# A minibinder against a Saccharibacteria four-helix bundle

The chemical problem at this site was how to cover a hydrophobic strip of helix while accommodating the acidic and basic side chains around it. The target was a four-helix bundle protein from unclassified Candidatus Saccharibacteria, and the binder was a 64-residue miniprotein. All structures and binding outcomes described here were computed, not measured.

Target sequence: MTGKIQNFTQLDAWRQSHELVLEVFRHCKKMPQYDSLKQQMERSALSITSNIAEGFGRQSFQDKKHFYIIARGSGYELLNQLIVAKDTGRLGEEEFDKLTQFSLDSTRLIHGLIRSLVKNDNTNS

Starting binder: PTLAELEGMTPGMVMIIVHMSWPDEAVDIAFDKYDAYRRDPDDPELRREFIELAHEVMAEFENQ

Modelled complex:
């Protein structure tokens, strides 16, 4: 990246989480319209990118950290839902492995955002 | 978790568990080995080495 980050779509954490959202929605299109797990998975996935965007827009490191922690928690909620989808026959093994890898890539980068705020906060205090 | 429980999981799931519940030092150690596994995920030796390392760091940092 050659310039300063000006908006949340330039964050690697957001970009990787957006890819996860797209993959979740692609799978959910195959699920029945009435499936309550489908709706929960879509909501959890969108919550990840929504909370990264919200945190990016906050001024204080404490507020940013709060929203990035929520984003990470939504990622873990989605992972639970992926396990349920696999164990109930809604999601095949290959798709499960693929989606969990996207989830790990997303949460790893969100964790990196959180760690950077802790480092900056300790330095400033 | 026991080694047997971890062997029943995919390496990605194990790495997520470490990332979610263990301190940054354990996470960093585990990710280094996980990244090696990812470069050749069909190698059963790399898979086993990652699972064993993850179990070791989980035990070492259990009380943090």
């Amino acid at each position: 990246m050659t310039g300063k980050i000006q908006n949340f779509t330039q964050l690697d954490a957001w970009r990787q989480s957006h890819e996860l959202v797209l993959e979740v929605f692609r799978h959910c299109k195959k699920m029945p319209q009435y499936d309550s797990l489908k709706q929960q998975m879509e909501r959890s996935a969108l919550s990840i990118t929504s909370n990264i965007a919200e945190g990016f827009g906050r001024q204080s490191f404490q507020d940013k950290k709060h929203f990035y922690i929520i984003a990470r928690g939504s990622g873990y909620e989605l992972l639970n839902q992926l396990i349920v989808a696999k164990d109930t026959g809604r999601l095949g093994e290959e798709e499960f492995d693929k989606l969990t890898q996207f989830s790990l890539d997303s949460t790893r980068l969100i964790h990196g955002l959180i760690r950077s705020l802790v480092k900056n906060d300790n330095t400033n205090s | 978790p026991t080694l047997a429980e971890l062997e029943g999981m995919t390496p990605g799931m194990v790495m997520i568990i470490v990332h979610m519940s263990w301190p940054d030092e354990a996470v960093d150690i585990a990710f280094d080995k996980y990244d090696a596994y990812r470069r050749d995920p069909d190698d059963p030796e790399l898979r086993r080495e990652f699972i064993e390392l993850a179990h070791e760091v989980m035990a070492e940092f259990e009380n943090q």

On the binder's second helix, Met13, Met15, Ile16 and Met20 covered the target's Tyr76, Leu79, Ile83, Phe96 and Leu104. On its third helix, Asp24, Asp28 and Asp35 met target Arg108 and Arg115, while Arg38 paired with target Asp105. Each mutant was built from, and compared with, the best binder so far, called the reference.

## The hydrophobic strip and its polar borders

The first mutant had arginine in place of Met20 and isoleucine in place of Phe31, and it was disfavored by the calculation. Met20 had rested on target Tyr76, and Phe31 on target Leu104 and Arg108. The mutant could not be placed reliably, so a loss of nonpolar packing was only an inference. The starting design remained the reference.

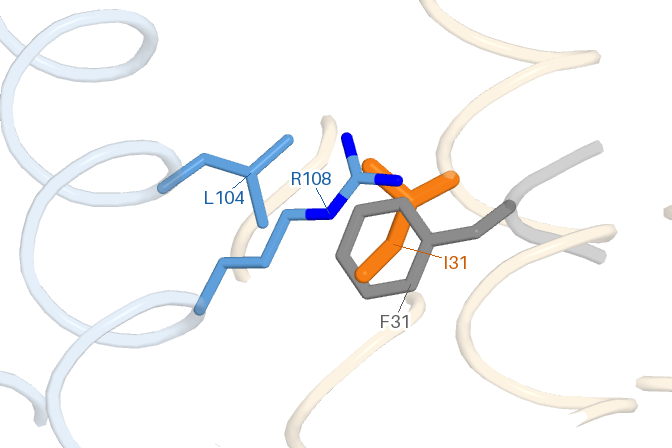
Isoleucine in place of Phe31, overlaid on the earlier pose near target Leu104 and Arg108, with the old side chain gray, the new one orange and target residues blue. In every panel, a dashed line is a polar contact in that particular model; a bond that most other predictions lack is treated as absent in the text.

With asparagine in place of Gly12, the modelled interface improved. The glycine, on the second helix, had only grazed target Leu104. Asparagine packed against that leucine and hydrogen-bonded to target Thr100 and the backbone of Asp97, its short amide apparently suiting the boundary between polar and nonpolar surface. This mutant became the reference.

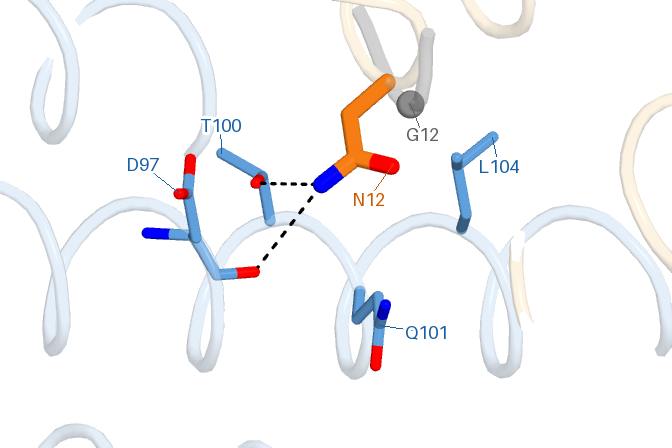
Asparagine in place of Gly12, with target Asp97, Thr100, Gln101 and Leu104.

Arginine in place of Asn12, alanine in place of Asp24 and glutamate in place of Asp35 gave a far poorer predicted binder. No dependable pose emerged. The mutations put at risk Asn12's new hydrogen bonds, Asp24's links to target His111 and Arg115, and Asp35's salt bridge to target Arg108, but their effects could not be separated.

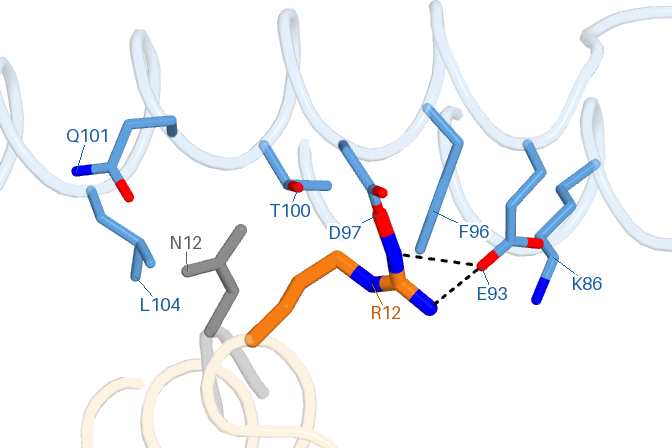
Arginine in place of Asn12, with target residues including Asp97, Thr100 and Leu104.

The calculation strongly disfavored glycine in place of Met15 together with glutamine in place of Arg38. Met15 had covered target Leu104, while Arg38 had lain along target Gln101 and paired with Asp105. Glycine offers no side chain and tends to loosen helices, and glutamine lacks the charge for a salt bridge. Either could have mattered, although the mutant's binding geometry was uncertain.

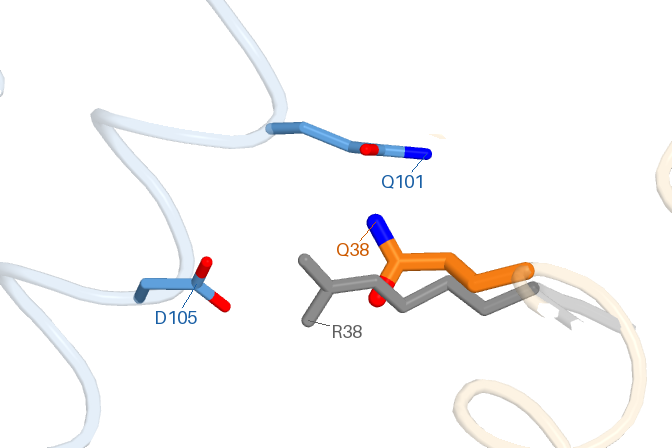
Glutamine in place of Arg38, overlaid on the earlier pose beside target Gln101 and Asp105.

## Around the target's Leu104 and Arg108

Serine in place of Thr10, methionine in place of His19 and lysine in place of Asp35 were together predicted to stabilize the complex. His19 had touched target Thr107 and His111, hydrogen-bonding to the threonine's backbone. Methionine lay against target Leu104, Thr107 and Arg108, plausibly extending the nonpolar cover. Position 35 gave up its salt bridge to target Arg108, but binder Asp28 acquired one, and binder Asn12 gained a hydrogen bond to target Asp97. Loop position 10 made no lasting contact either way. All three mutations were carried forward, with their individual contributions unresolved.

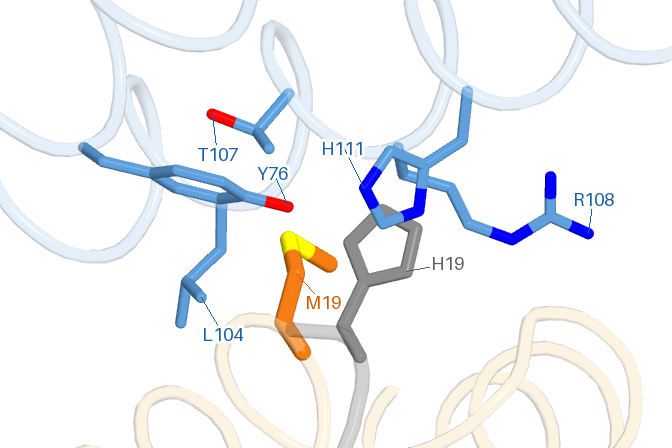
Methionine in place of His19, with target Tyr76, Leu104, Thr107, Arg108 and His111.

Alanine in place of Ile16 made the modelled interface deteriorate. Isoleucine had reached from the second helix to target Leu79, Thr100 and Leu104, whereas alanine's methyl group only brushed the leucines. Binder Phe31 also lost its contact with target Leu104. In this background, the smaller residue seemed to leave the strip underpacked.

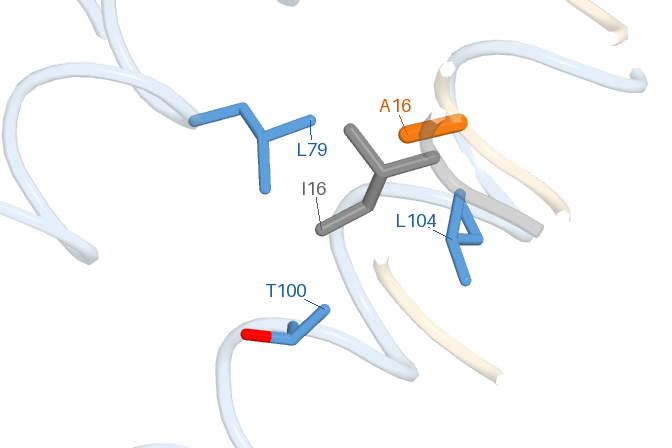
Alanine in place of Ile16, with target Leu79, Thr100 and Leu104.

A mutant with arginine in place of both Met19 and Tyr34 was expected to be a much weaker binder. Both original residues had leaned on target Leu104, and the mutant found no convincing placement. Positive charges beside that leucine and near target Arg108 would probably be costly to bury.

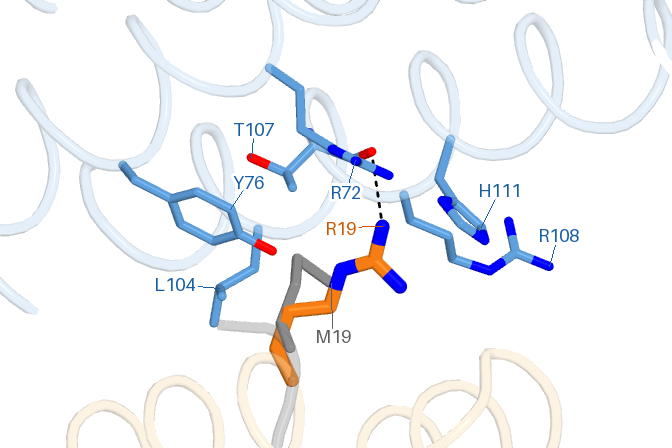
Arginine in place of Met19, with target residues including Tyr76, Leu104 and Arg108.

Isoleucine in place of Met19, paired with leucine in place of Lys35, was disfavored by the calculation. Ile19 touched target Tyr76 instead of Leu104, Thr107 and Arg108. Leu35 settled against target Arg108, binder Asp28 lost its salt bridge to that arginine, and binder Asn12 rearranged its contacts. A branched side chain may have fitted less well than flexible methionine, or the missing ion pair may have been responsible.

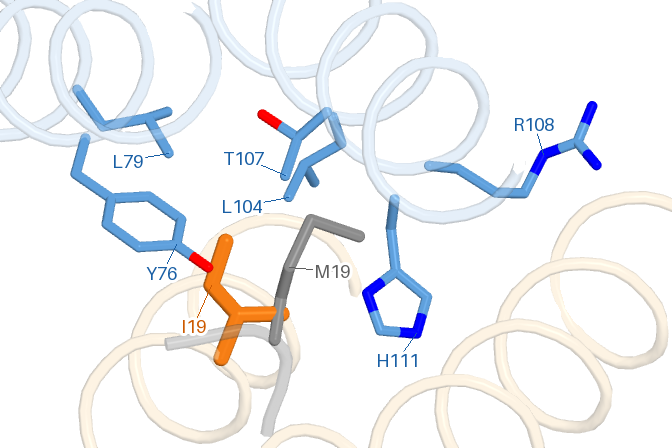
Isoleucine in place of Met19, with target residues including Tyr76, Leu104 and Thr107.

With glutamine in place of Asp24, aspartate in place of Phe31 and alanine in place of Arg38, the modelled interface deteriorated sharply. The binder shifted, with Gln24 hydrogen-bonding to target His111 and Asp31 taking over from Asp28 as the partner of target Arg108. These new polar contacts apparently could not make up for losing the aromatic ring over target Leu104 and the arginine's hold on target Gln101 and Asp105.

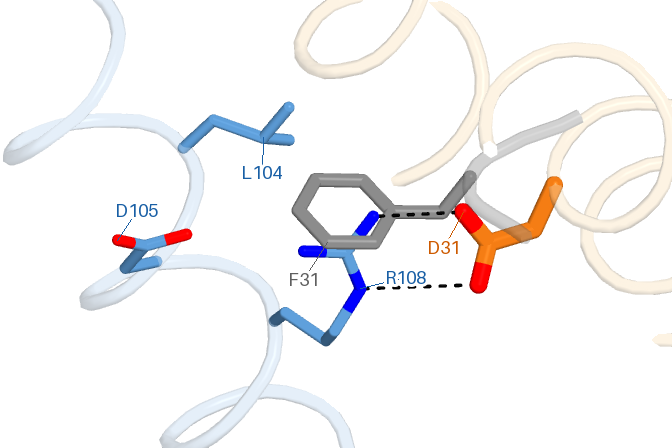
Aspartate in place of Phe31, with target Leu104, Asp105 and Arg108.

## The target's Ile83 and the acidic edge

Arginine in place of Met13 and isoleucine in place of Arg38 were predicted to destabilize the complex greatly. Met13 had sat on target Ile83, an unpromising neighbor for a charge, and isoleucine could not reproduce Arg38's salt bridge to target Asp105. Without a trustworthy pose, both explanations stayed tentative.

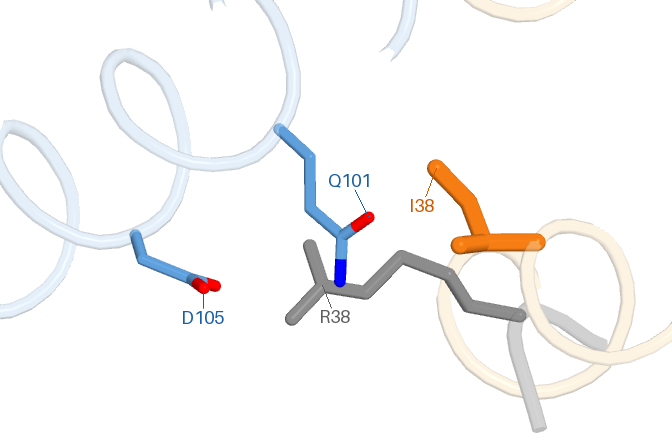
Isoleucine in place of Arg38, with target Gln101 and Asp105.

Proline in place of Ile16, combined with tyrosine in place of Arg38, yielded a far poorer predicted binder. Its position on the target was unresolved. Proline lacks a backbone amide hydrogen and may have distorted the second helix where it met target Leu79, Thr100 and Leu104, while tyrosine removed the charge facing target Asp105.

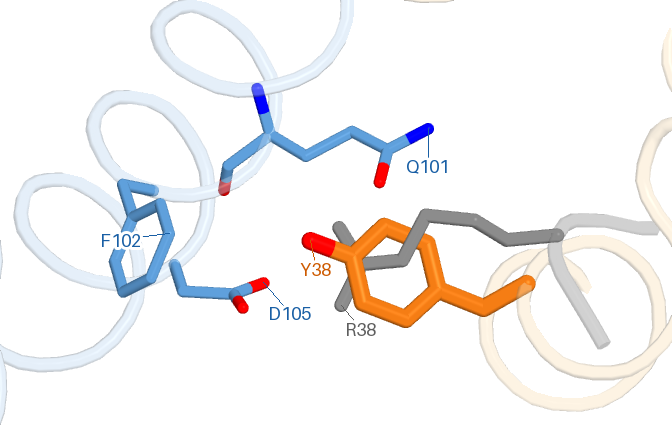
Tyrosine in place of Arg38, overlaid on the earlier pose near target Gln101, Phe102 and Asp105.

The mutant carrying arginine in place of Asn12 and tryptophan in place of Tyr34 was heavily disfavored by the calculation. Asn12 had engaged target Asp97 and Thr100, and Tyr34 had touched target Leu104. Both replacements were bulkier and might have crowded the interface, but no reliable structure was available to show it.

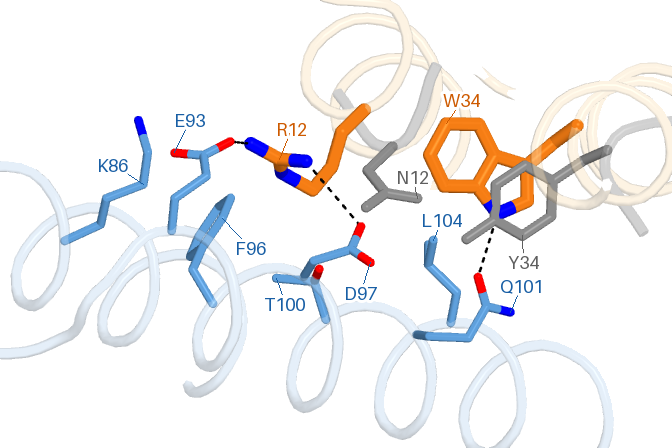
Arginine in place of Asn12 and tryptophan in place of Tyr34, with target residues including Asp97, Thr100, Gln101 and Leu104.

## Along the target's Tyr76 and Leu79

Isoleucine in place of Met20 and asparagine in place of Asp43 produced a better predicted binder. Ile20 kept methionine's contact with target Tyr76 and added Leu79, while binder Asp24 gained a salt bridge to target Arg72. Loop position 43 had no persistent target contact before or after. Fuller hydrophobic packing was the likelier explanation, although neither mutation was tested alone. Both entered the reference.

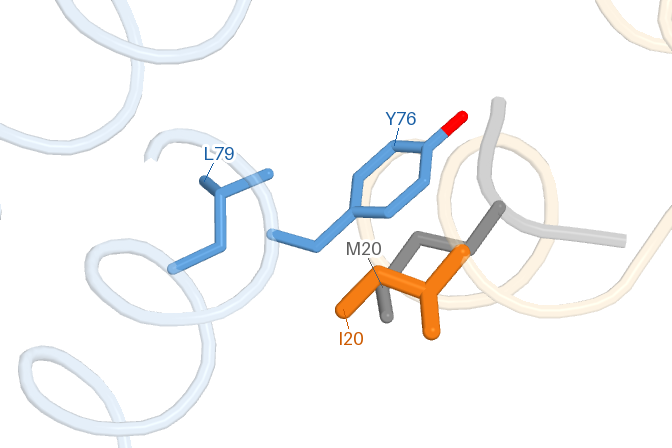
Isoleucine in place of Met20, with target Tyr76 and Leu79.

Threonine in place of Ile20, with tryptophan in place of Tyr34, was predicted to destabilize the complex. The smaller, more polar threonine retained target Tyr76 but lost Leu79, while tryptophan touched target Gln101 as well as Leu104. Binder Asp24 traded its salt bridge with target Arg72 for a hydrogen bond to His111, and binder Asn12 came away from target Thr100. The losses seemingly outweighed the gains.

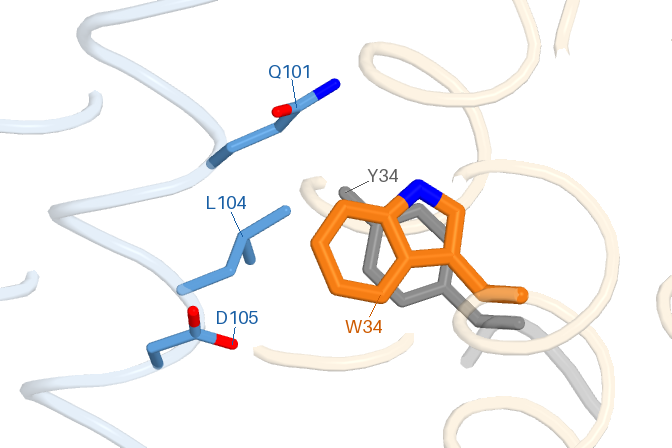
Tryptophan in place of Tyr34, with target Gln101, Leu104 and Asp105.

With alanine in place of Ile16 and glutamate in place of Asp24, the modelled interface improved, and this mutant became the reference. Ala16 lost target Ile83 and only skimmed Leu79, Thr100 and Leu104, while Glu24 kept aspartate's contacts with target Arg72 and His111. Elsewhere in the binder, Ser10 gained a hydrogen bond to target Asp97, Asn12 switched to that residue's backbone, Met13 reached target Phe96, and Phe31 left target Leu104. Since alanine alone had been disfavored earlier, its effect probably depended on context, perhaps the longer glutamate or the Ile20 now one helical turn away.

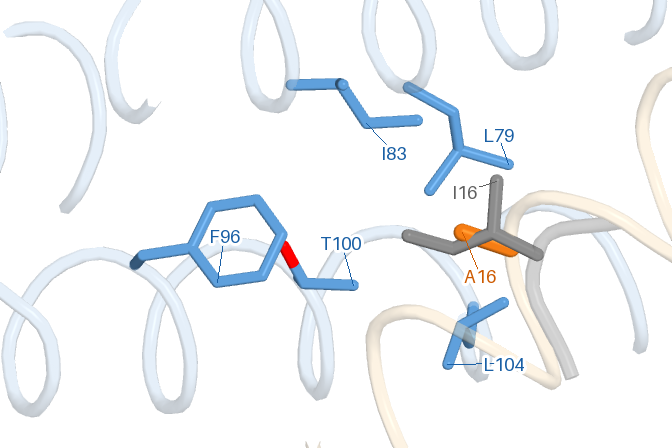
Alanine in place of Ile16, with target Leu79, Ile83, Phe96, Thr100 and Leu104.

## The binder's periphery and the target's Asp97

Methionine in place of Pro1 and lysine in place of Asp42 were disfavored by the calculation. Neither loop position engaged the target consistently, before or after mutation. The hydrogen bond from binder Ser10 to target Asp97 disappeared, but the contacts did not reveal why.

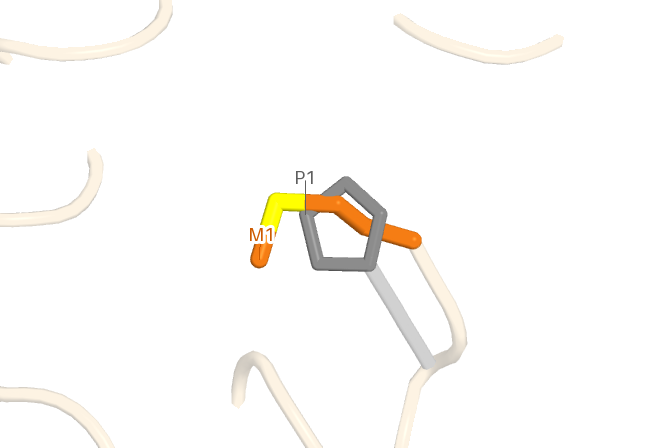
Methionine in place of Pro1, with no target residue close enough to draw.

Methionine in place of Pro1, this time with valine in place of Ala36 on the third helix, gave a poorer predicted binder. Neither position held a target contact, yet binder Ser10 lost target Asp97 and binder Met19 lost target Tyr76. The effect was presumably indirect, and the shared mutation at position 1 was never isolated.

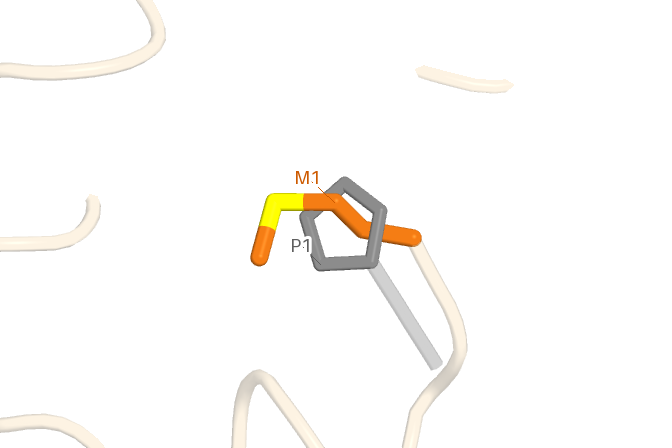
Methionine in place of Pro1, shown without target residues because none lay nearby.

A mutant with arginine in place of Asn12 and alanine in place of Met19 was expected to be a far weaker binder. Asn12 had bonded to the backbone of target Asp97, and Met19 had by then spanned target Tyr76, Leu79, Leu104 and Thr107. The new pose was too uncertain to interpret, but the mutant probably sacrificed both a polar anchor and central packing.

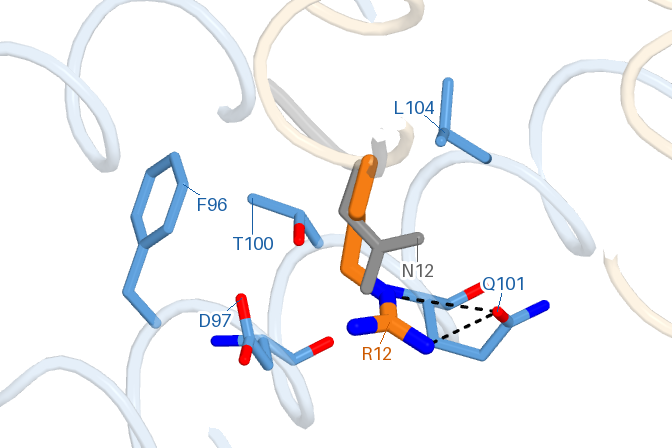
Arginine in place of Asn12, with target Phe96, Asp97, Thr100, Gln101 and Leu104.

## The interface as a whole

The best design was the reference established by Ala16 and Glu24, which also carried the earlier changes to Ser10, Asn12, Met19, Ile20, Lys35 and Asn43. It was a far better predicted binder than the starting design.

Final binder: PTLAELEGMSPNMVMAIVMISWPEEAVDIAFDKYKAYRRDPDNPELRREFIELAHEVMAEFENQ

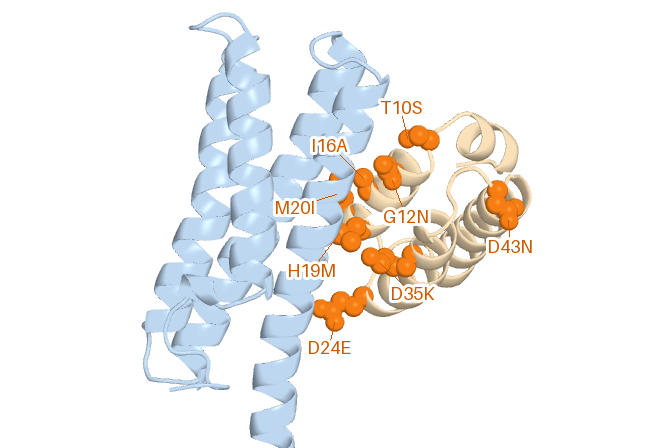
The final complex, with the target pale blue, the binder pale orange and side chains that differ from the start as orange spheres.

At the center of the interface, the predictions favored nonpolar side chains: binder Met13 over target Ile83 and Phe96, Met15 and Tyr34 on target Leu104, Ile20 on target Leu79, and a long, flexible Met19 across the strip. At the borders they favored matched polar groups. Binder Ser10 and Asn12 hydrogen-bonded to target Asp97, Arg38 paired with target Asp105, and the acidic Glu24 and Asp28 met target Arg72, Arg108 and Arg115, with the ring of binder Phe31 lying against target Arg108.

The predictions disfavored every mutant that put arginine at binder position 12, 13, 19, 20 or 34, replaced Phe31 or Arg38, or introduced glycine or proline into the second helix, although all of those mutations came in combinations. Alanine at position 16 was disfavored alone but accepted in a later pairing, so the preferred size there appeared to depend on the rest of the binder.